# Side-chain replacements in a nanobody against a PadR-family regulator

Target, a PadR-family transcriptional regulator from Bacillota: MNAQFKKGALELCVLSQLALRDQYGYELTENISKEMKLAAGTLYLILKRLRDEEYVETYLVEAGEGPARKYYHLTVKGWAYQEQLKKEWFDFTAAVERLIVSKESK

Starting nanobody, numbered sequentially along its chain: QVQLQESGGGLVQAGGSLRLSCATSTHTLDSYEMAWFRQAPGKEREFVAVLRAISGTTDYANSVKNRFTISRDNAKNTVYLQMNSLKPEDTAVYYCAANAPGRGRGSGGSAINWGQGTQVTVSS

Computed backbone of the complex, before any changes:
């Protein structure tokens, strides 16, 4: 996948995954990696920014054996931002598709 | 799943005040992130105010800052939106919304739960 396309979309992907349910960092990395290459460091930079902007909150859950897991929760503000970005993304991709597949006779 | 019912809407003159209420079915209101959204005719639903579950902090859309206040009364399981200095641009259906951290961590996702809405009309 082209790195410039991925960079523009990755924040939206993270937000949209968290809109489905709260996830911990490894779980979120695994789910996004099914669809695109993702460096774990890049994911955590995005999550830090989203937390600083209060689109995401975190909490710890004891996981029986081993260290507690840090879960990420999409806030209502984050959900609203994700919905806005998703609409903008669909409008953008539709416009791009019209331009790259459009024919002169149309 | 928490049930939400808004009330307190109505017709008010510009510069006036209203207080909206959102009655909830939960006994643990302080574990929920509670929010108000609004939708004017022909427009997208927009964020108005939030009271966050984990941090307990509030935030507001720029268009309503210093005029609107979100609050809650845990004993009554009710969330409020105090709206002061109302403008015709505030005319909309106002929706209460609820979200909780920890929902769906291994099963079933959690969409934001919405009330039915209450109409606020601000006349000039």
């Amino acid at each position: 996948m082209n790195a410039q396309f991925k960079k523009g979309a990755l924040e939206l992907c993270v937000l949209s995954q968290l809109a489905l349910r709260d996830q911990y960092g490894y779980e979120l990395t695994e789910n996004i990696s099914k669809e695109m290459k993702l460096a774990a460091g890049t994911l955590y930079l995005i999550l830090k920014r989203l937390r600083d902007e209060e689109y995401v909150e975190t909490y710890l859950v004891e996981a029986g054996e081993g260290p507690a897991r840090k879960y990420y929760h999409l806030t209502v503000k984050g959900w609203a931002y994700q919905e806005q970005l998703k609409k903008e993304w669909f409008d953008f991709t539709a416009a791009v598709e019209r331009l790259i597949v459009s024919k002169e006779s149309k | 799943q928490v049930q939400l019912q808004e009330s307190g809407g109505g017709l008010v003159q510009a510069g006036g005040s209203l207080r909206l209420s959102c009655a909830t079915s939960t006994h643990t209101l302080d574990s929920y992130e509670m929010a108000w959204f609004r939708q004017a005719p022909g427009k997208e639903r927009e964020f108005v105010a939030v009271l966050r579950a984990i941090s307990g902090t509030t935030d507001y859309a720029n268009s309503v800052k210093n005029r609107f206040t979100i609050s809650r009364d845990n004993a009554k399981n009710t969330v409020y939106l105090q709206m002061n200095s109302l403008k015709p641009e505030d005319t909309a259906v106002y929706y209460c919304a609820a979200n909780a951290p920890g929902r769906g961590r291994g099963s079933g996702g959690s969409a934001i739960n919405w009330g039915q809405g209450t109409q606020v009309t601000v006349s000039s």

All structures and effects on binding described here were computed, and none has been tested experimentally.

## Asn99→Trp

With Asn99→Trp in CDR3, the binder was predicted to bind less readily than the starting sequence. Asn99 had hydrogen-bonded to the backbone of target Leu74, whereas the variant could not be placed reliably. A bulky indole probably could not stand in for the small amide.

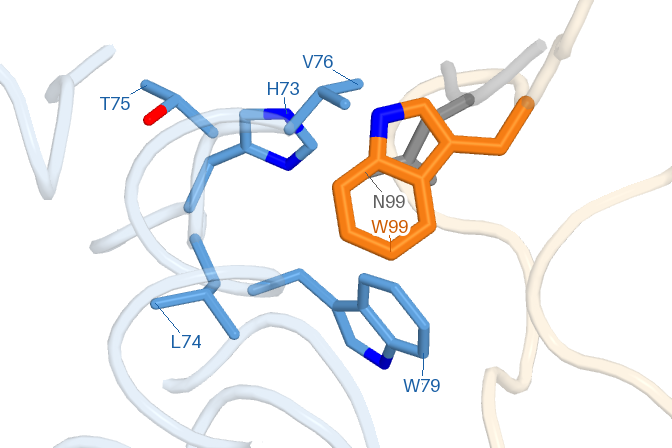
Asn99→Trp near target Leu74 and Val76, with the old side chain gray, the new one orange and target residues blue. Only one of the repeated predictions is pictured each time, with dashes for its possible hydrogen bonds; the text goes by what most predictions agree on, which may be fewer bonds.

## Ser107→Gly

Ser107→Gly in CDR3 held the advantage in predicted binding and became the parent sequence. Serine had no stable target contact, while glycine grazed target Asp22, Tyr59 and Tyr71. The binder repositioned, and its Arg105 let go of both tyrosines. Lacking a side chain, glycine may have let the loop adopt a more suitable shape.

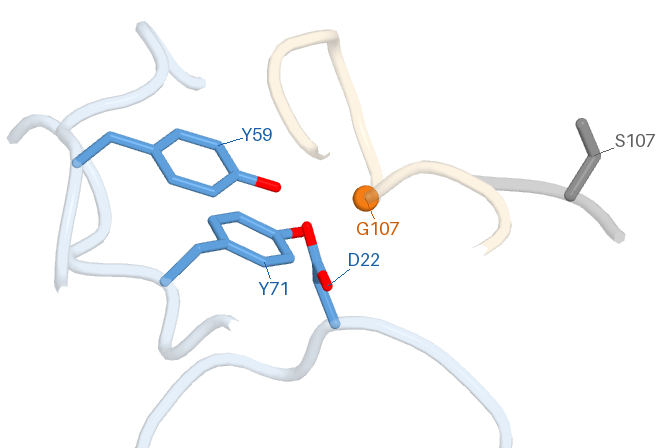
Ser107→Gly near target Asp22, Tyr59 and Tyr71, with the old binder superimposed on the new pose.

## Ala35→Tyr and Gly107→Asp

With Ala35→Tyr in CDR1 and Gly107→Asp in CDR3, modeled affinity appeared far lower than that of the parent sequence. Ala35 had rested against target Val76 and Gly107 near target Asp22, but no dependable complex emerged for the variant. Crowding by the ring or repulsion between aspartates could have been responsible.

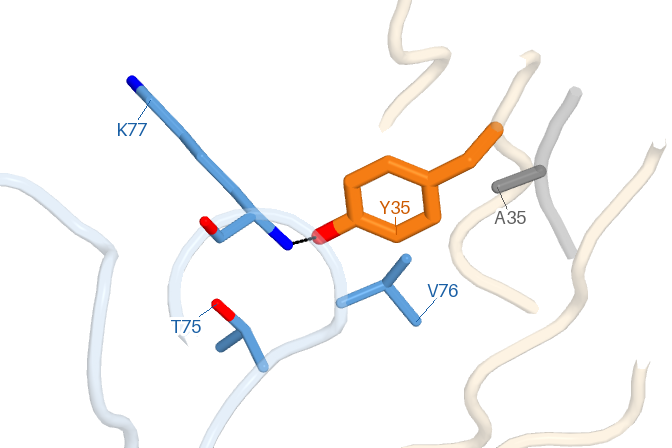
Ala35→Tyr near target Thr75, Val76 and Lys77.

## Thr28→Asn and Ser110→Ile

The variant carrying Thr28→Asn in CDR1 and Ser110→Ile in CDR3 was expected to gain affinity, and both replacements were kept. Position 28 had no lasting contact in either form. Ser110 had leaned on target Arg21, while isoleucine brushed target Leu20 and Arg21.

In the binder's framework, Arg45 gained a salt bridge to target Glu83 and Phe47 met target Ala80, although binder Arg52 lost its bridge to target Glu54. The added framework contacts may have helped, but neither replacement could be credited separately.

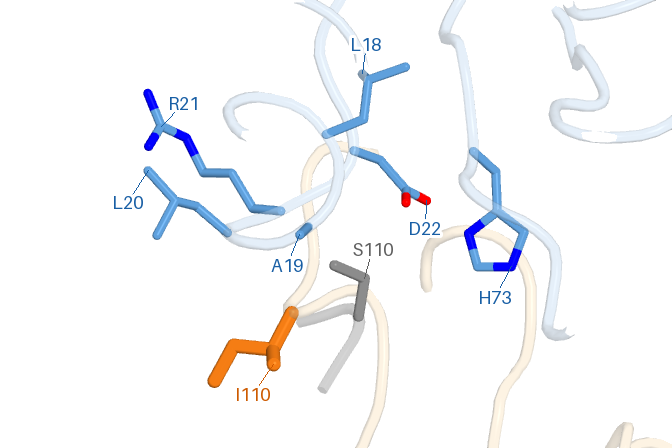
Ser110→Ile beside target residues Leu18 to Asp22 and His73.

## Asp59→Pro and Pro101→Val

Given Asp59→Pro in CDR2 and Pro101→Val in CDR3, the binder was predicted to bind far less readily. Binder position 59 stayed clear of the target. Pro101 had lain against target Tyr59 and His73, but valine retained only the tyrosine, and the binder moved. Losing proline's rigid ring may have mattered, though the two effects were entangled.

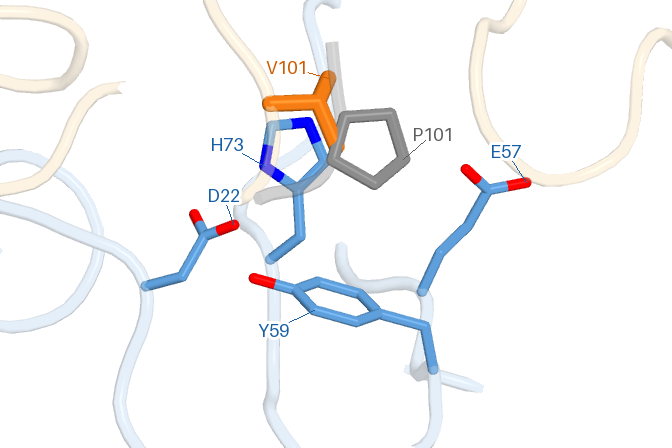
Pro101→Val near target Asp22, Glu57, Tyr59 and His73.

## Asn99→Gln

Between Asn99→Gln and the parent sequence, computed binding strongly favored the parent. Asn99 had hydrogen-bonded to target His73 and the Leu74 backbone while touching Val76; glutamine left the binder's placement uncertain. Since it offers the same amide one carbon farther out, this result, like that for tryptophan, suggested a tight limit on size.

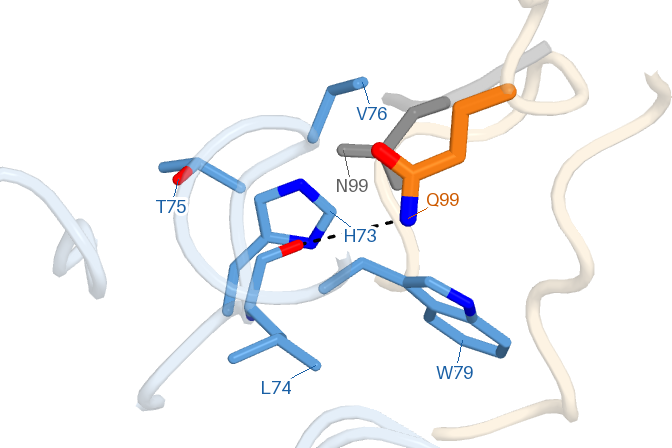
Asn99→Gln beside target residues His73 to Val76 and Trp79.

## Gly108→Asn

The predicted affinity of the Gly108→Asn variant was much lower than the parent's. The backbone of this CDR3 glycine had hydrogen-bonded to target Tyr59, whereas asparagine made no persistent contact and the binder shifted. The loop may have needed a bend that glycine adopts most easily.

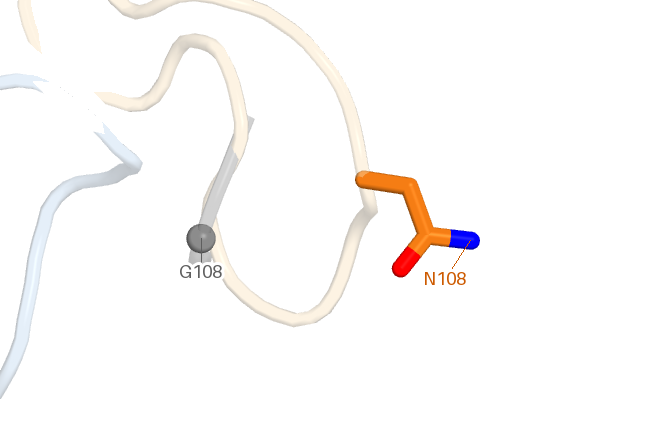
Gly108→Asn, with the old binder superimposed on the new pose and no target residue close enough to draw.

## Arg105→Tyr and Ile110→Ala

Arg105→Tyr with Ile110→Ala, both in CDR3, was expected to lose affinity. Neither residue at 105 held on to the target, and alanine gave up isoleucine's light contact with target Leu20 and Arg21. The smaller hydrophobic surface was a possible cause, though an indirect effect of the tyrosine remained open.

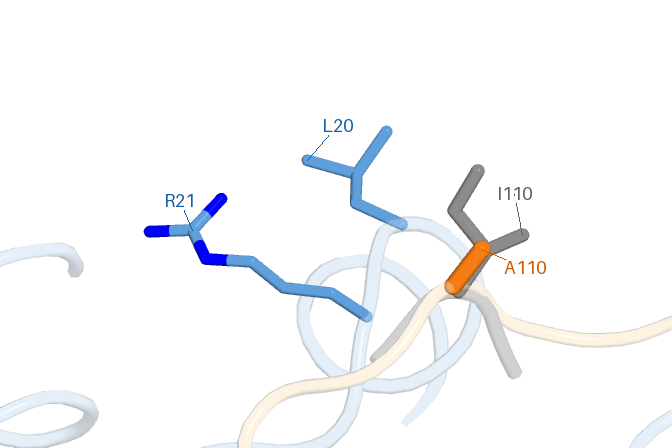
Ile110→Ala near target Leu20 and Arg21.

## Asp59→Pro

Carrying Asp59→Pro alone, the binder was predicted to bind much less readily, and it found no reliable position on the target. The aspartate had made no stable contact in this parent sequence, so contacts did not explain the loss. The result did show that the earlier paired decline need not have come from Pro101→Val.

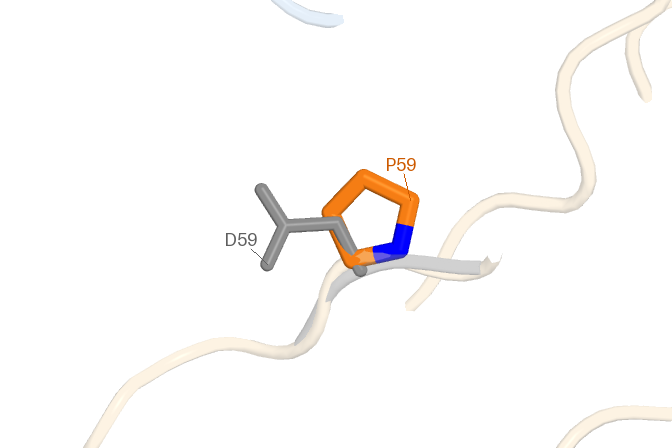
Asp59→Pro, with the variant superimposed on the earlier design's pose and no target residue close enough to draw.

## Gly102→Asp and Ile110→Pro

Gly102→Asp with Ile110→Pro, both in CDR3, roughly tied with the parent sequence in predicted binding and was not adopted. The Gly102 backbone had hydrogen-bonded to target Asp22 and Tyr59. Aspartate kept the first bond and packed against Asp22 despite their like charges, while Pro110 grazed target Ala19 instead of Leu20 and Arg21. Binder Arg52 regained its salt bridge to target Glu54, so gains and losses may have canceled.

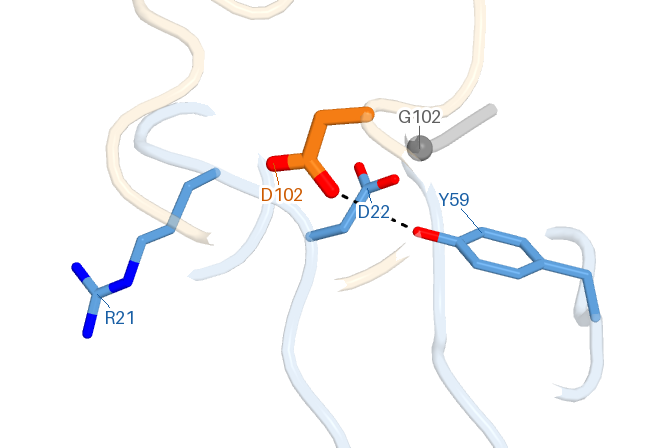
Gly102→Asp near target Arg21, Asp22 and Tyr59.

## Gly106→Ala

Modeled affinity appeared lower with Gly106→Ala in CDR3 than in the parent sequence. Glycine had skimmed target Val61 and Tyr71; alanine lost both contacts as the binder settled differently. Even a methyl group may have restricted this part of the loop.

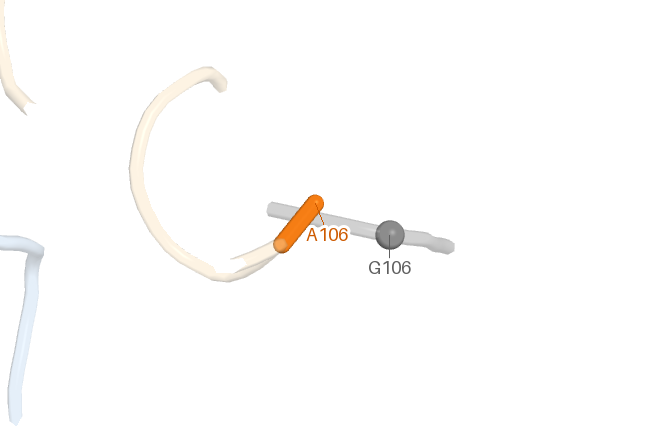
Gly106→Ala, with the old binder superimposed on the new pose and no target residue close enough to draw.

## Gly102→Arg

The Gly102→Arg variant was expected to lose a great deal of affinity. Its backbone still hydrogen-bonded to target Asp22 but no longer to Tyr59, and the binder moved. Despite the opposite charges, arginine formed no salt bridge with Asp22. Because the shorter aspartate had been tolerated alongside Pro110, length or positive charge was a plausible obstacle.

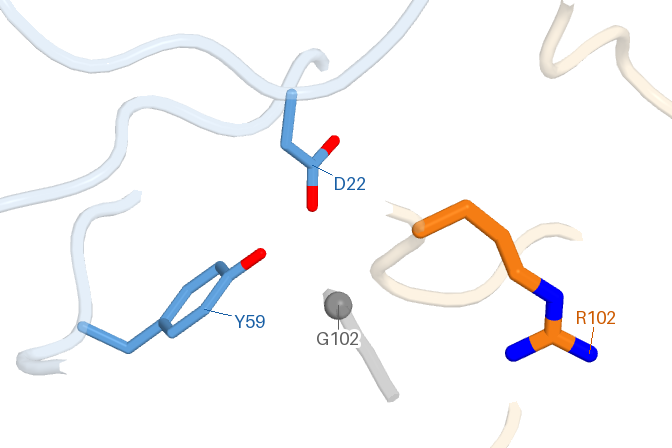
Gly102→Arg near target Asp22 and Tyr59.

## Gly107→Arg

With Gly107→Arg, the binder was predicted to bind far less readily. Glycine had lightly touched target Tyr59, Val61 and Tyr71, whereas arginine only grazed Asp22 and Tyr59 from an altered pose. The long side chain probably disturbed the loop without finding a firm charge partner.

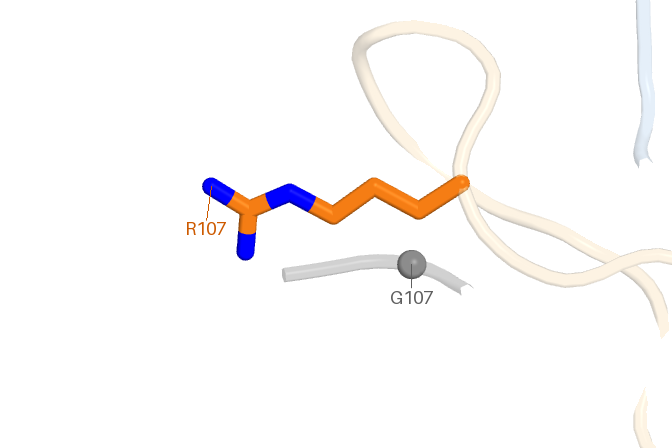
Gly107→Arg, with the old binder superimposed on the new pose and no target residue close enough to draw.

## Gly107→Leu

Against Gly107→Leu, the parent sequence held a large advantage in computed binding. Leucine might have seemed suited to glycine's neighbors, target Tyr59, Val61 and Tyr71, yet no convincing complex formed. Polar, charged and hydrophobic residues had all trailed glycine here, pointing to a need for space or backbone freedom.

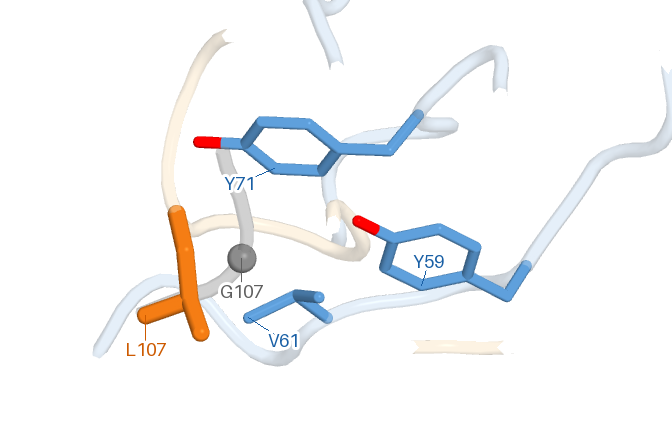
Gly107→Leu near target Tyr59, Val61 and Tyr71, with the variant superimposed on the earlier design's pose.

## Gly102→Lys and Gly108→Pro

With Gly102→Lys and Gly108→Pro, predicted affinity was far below the parent's. Both glycines lost their backbone hydrogen bonds, leaving Lys102 just touching target Tyr59 and Pro108 just touching target Asp22. Binder Gly109 also lost its backbone bond to Asp22. A long side chain and a rigid ring could each have disrupted the loop.

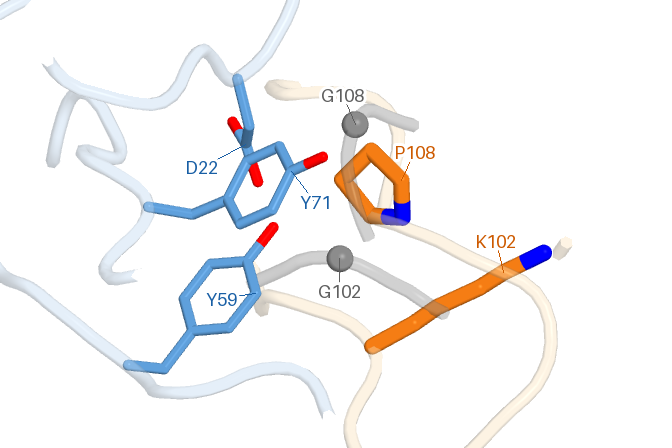
Gly102→Lys and Gly108→Pro near target Asp22, Tyr59 and Tyr71.

## Arg52→Leu and Thr57→Ser

The variant with Arg52→Leu and Thr57→Ser in CDR2 was expected to gain affinity and became the parent sequence. Neither old residue had been steadily engaged. In the new pose, Leu52 packed against target Glu54, Glu57 and Thr75, Ser57 brushed target Glu54, and binder Glu33 hydrogen-bonded to target His73.

Leucine may have suited the nonpolar portions of these polar side chains, although its contribution was not isolated. The bridge from binder Arg45 to target Glu83 disappeared, suggesting that it was dispensable.

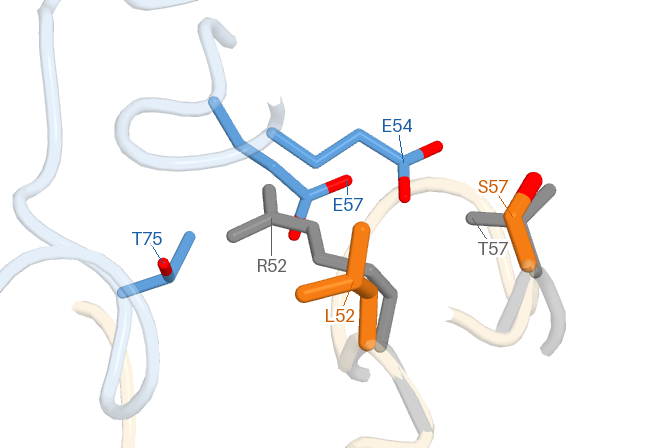
Arg52→Leu and Thr57→Ser near target Glu54, Glu57 and Thr75, with the old binder superimposed on the new pose.

## Ile112→Trp

Given Ile112→Trp in CDR3, the binder was predicted to bind much less readily. Both residues packed on the target helix at Val76 and Trp79, and elsewhere binder Asp59 lost its packing on target Glu54. These contacts hardly explained so large a decline, though the indole may have fitted awkwardly.

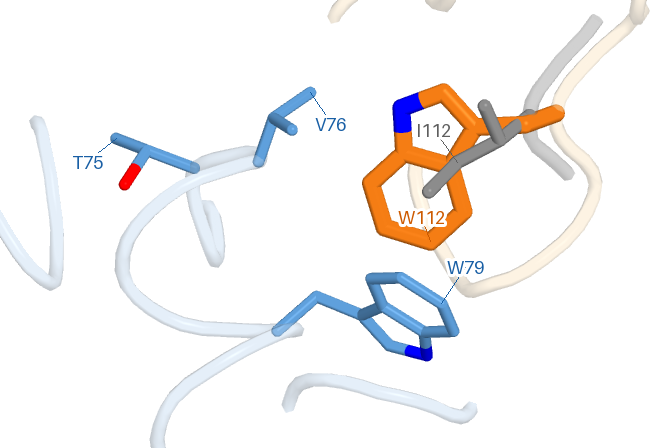
Ile112→Trp near target Thr75, Val76 and Trp79.

## Ser57→Pro and Ile110→Asn

For Ser57→Pro with Ile110→Asn, the advantage in modeled binding went heavily to the parent sequence. There, binder Ser57 grazed target Glu54, while Ile110 now packed against target Ala19, Leu74 and Trp79 and shared a backbone hydrogen bond with Ala19. The variant could not be positioned with confidence. A polar amide in that hydrophobic patch, or a constrained CDR2 backbone, could have been the cause.

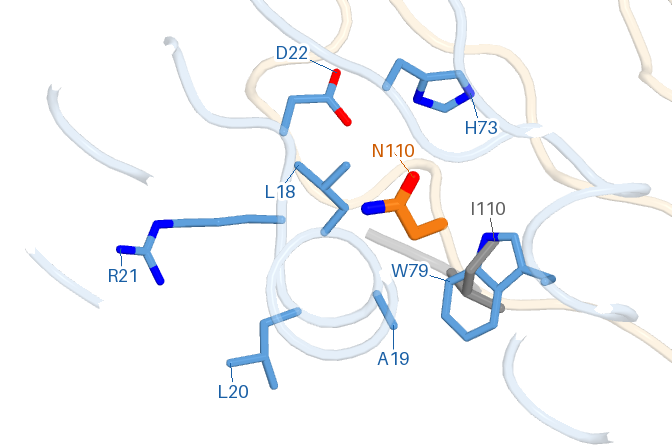
Ile110→Asn near target Ala19, Leu20 and Trp79.

## Asp59→Pro

In this parent sequence, Asp59→Pro gave higher predicted affinity and was kept. Binder Asp59 now lay against target Glu54 and Lys77, forming a salt bridge with the lysine but facing a like charge on the glutamate. Proline kept the packing without either charge interaction, and binder Ser57 gained a hydrogen bond to target Glu54.

Relief of repulsion may have outweighed the lost bridge. The same replacement had fared badly before Leu52 and Ser57 arrived, when this position was not engaged, so its value apparently depended on its surroundings.

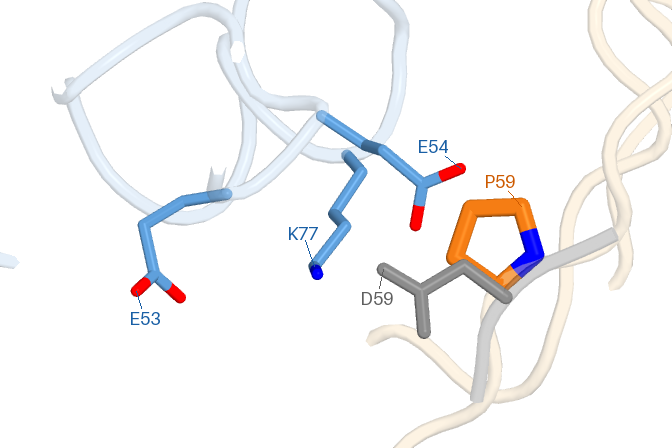
Asp59→Pro near target Glu53, Glu54 and Lys77.

## The resulting nanobody

The best design overall carried Thr28→Asn, Arg52→Leu, Thr57→Ser, Asp59→Pro, Ser107→Gly and Ser110→Ile. Its interface was modeled with confidence, and it was predicted to bind far better than the starting nanobody.

Final sequence: QVQLQESGGGLVQAGGSLRLSCATSTHNLDSYEMAWFRQAPGKEREFVAVLLAISGSTPYANSVKNRFTISRDNAKNTVYLQMNSLKPEDTAVYYCAANAPGRGRGGGGIAINWGQGTQVTVSS

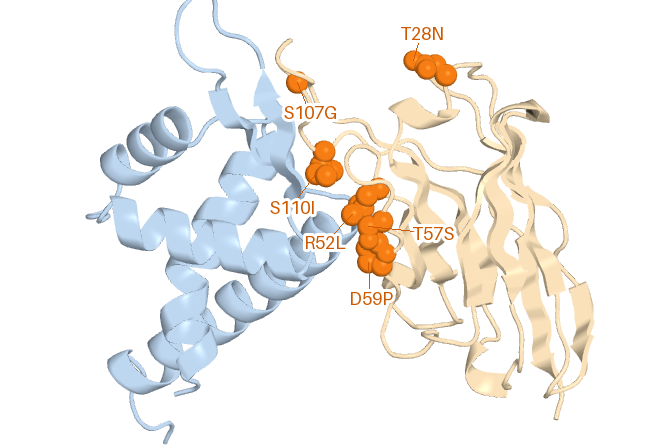
The whole final complex, with the target pale blue, the binder pale orange and side chains that differ from the start as orange spheres.

## What the predictions favored

At the target helix bearing Val76, Trp79 and Ala80, the predictions favored a close-fitting hydrophobic surface, supplied by binder Ala35, Phe37, Ile112 and Trp114. Binder Ile110 extended it to target Ala19 and Leu74. Polar anchors flanked this patch, with binder Glu33 hydrogen-bonded to target His73 and the Val76 backbone, and binder Glu44 paired with target Lys87.

Around target Asp22, Tyr59 and His73, the models preferred a glycine-rich CDR3 that made hydrogen bonds through its backbone. Glycine was favored at binder positions 106, 107 and 108 and was never bettered at 102.

Near target Glu54, Glu57 and Lys77, they favored an uncharged CDR2 surface, with binder Leu52 and Pro59 for packing and Ser55 and Ser57 for hydrogen bonds. Proline was beneficial only once Leu52 and Ser57 were present.

The predictions argued against enlarging binder Asn99 or Ile112, placing long basic side chains at 102, or adding any of the tested side chains at 106 to 108. Fit and loop freedom appeared to matter more than extra bulk or an additional opposite charge.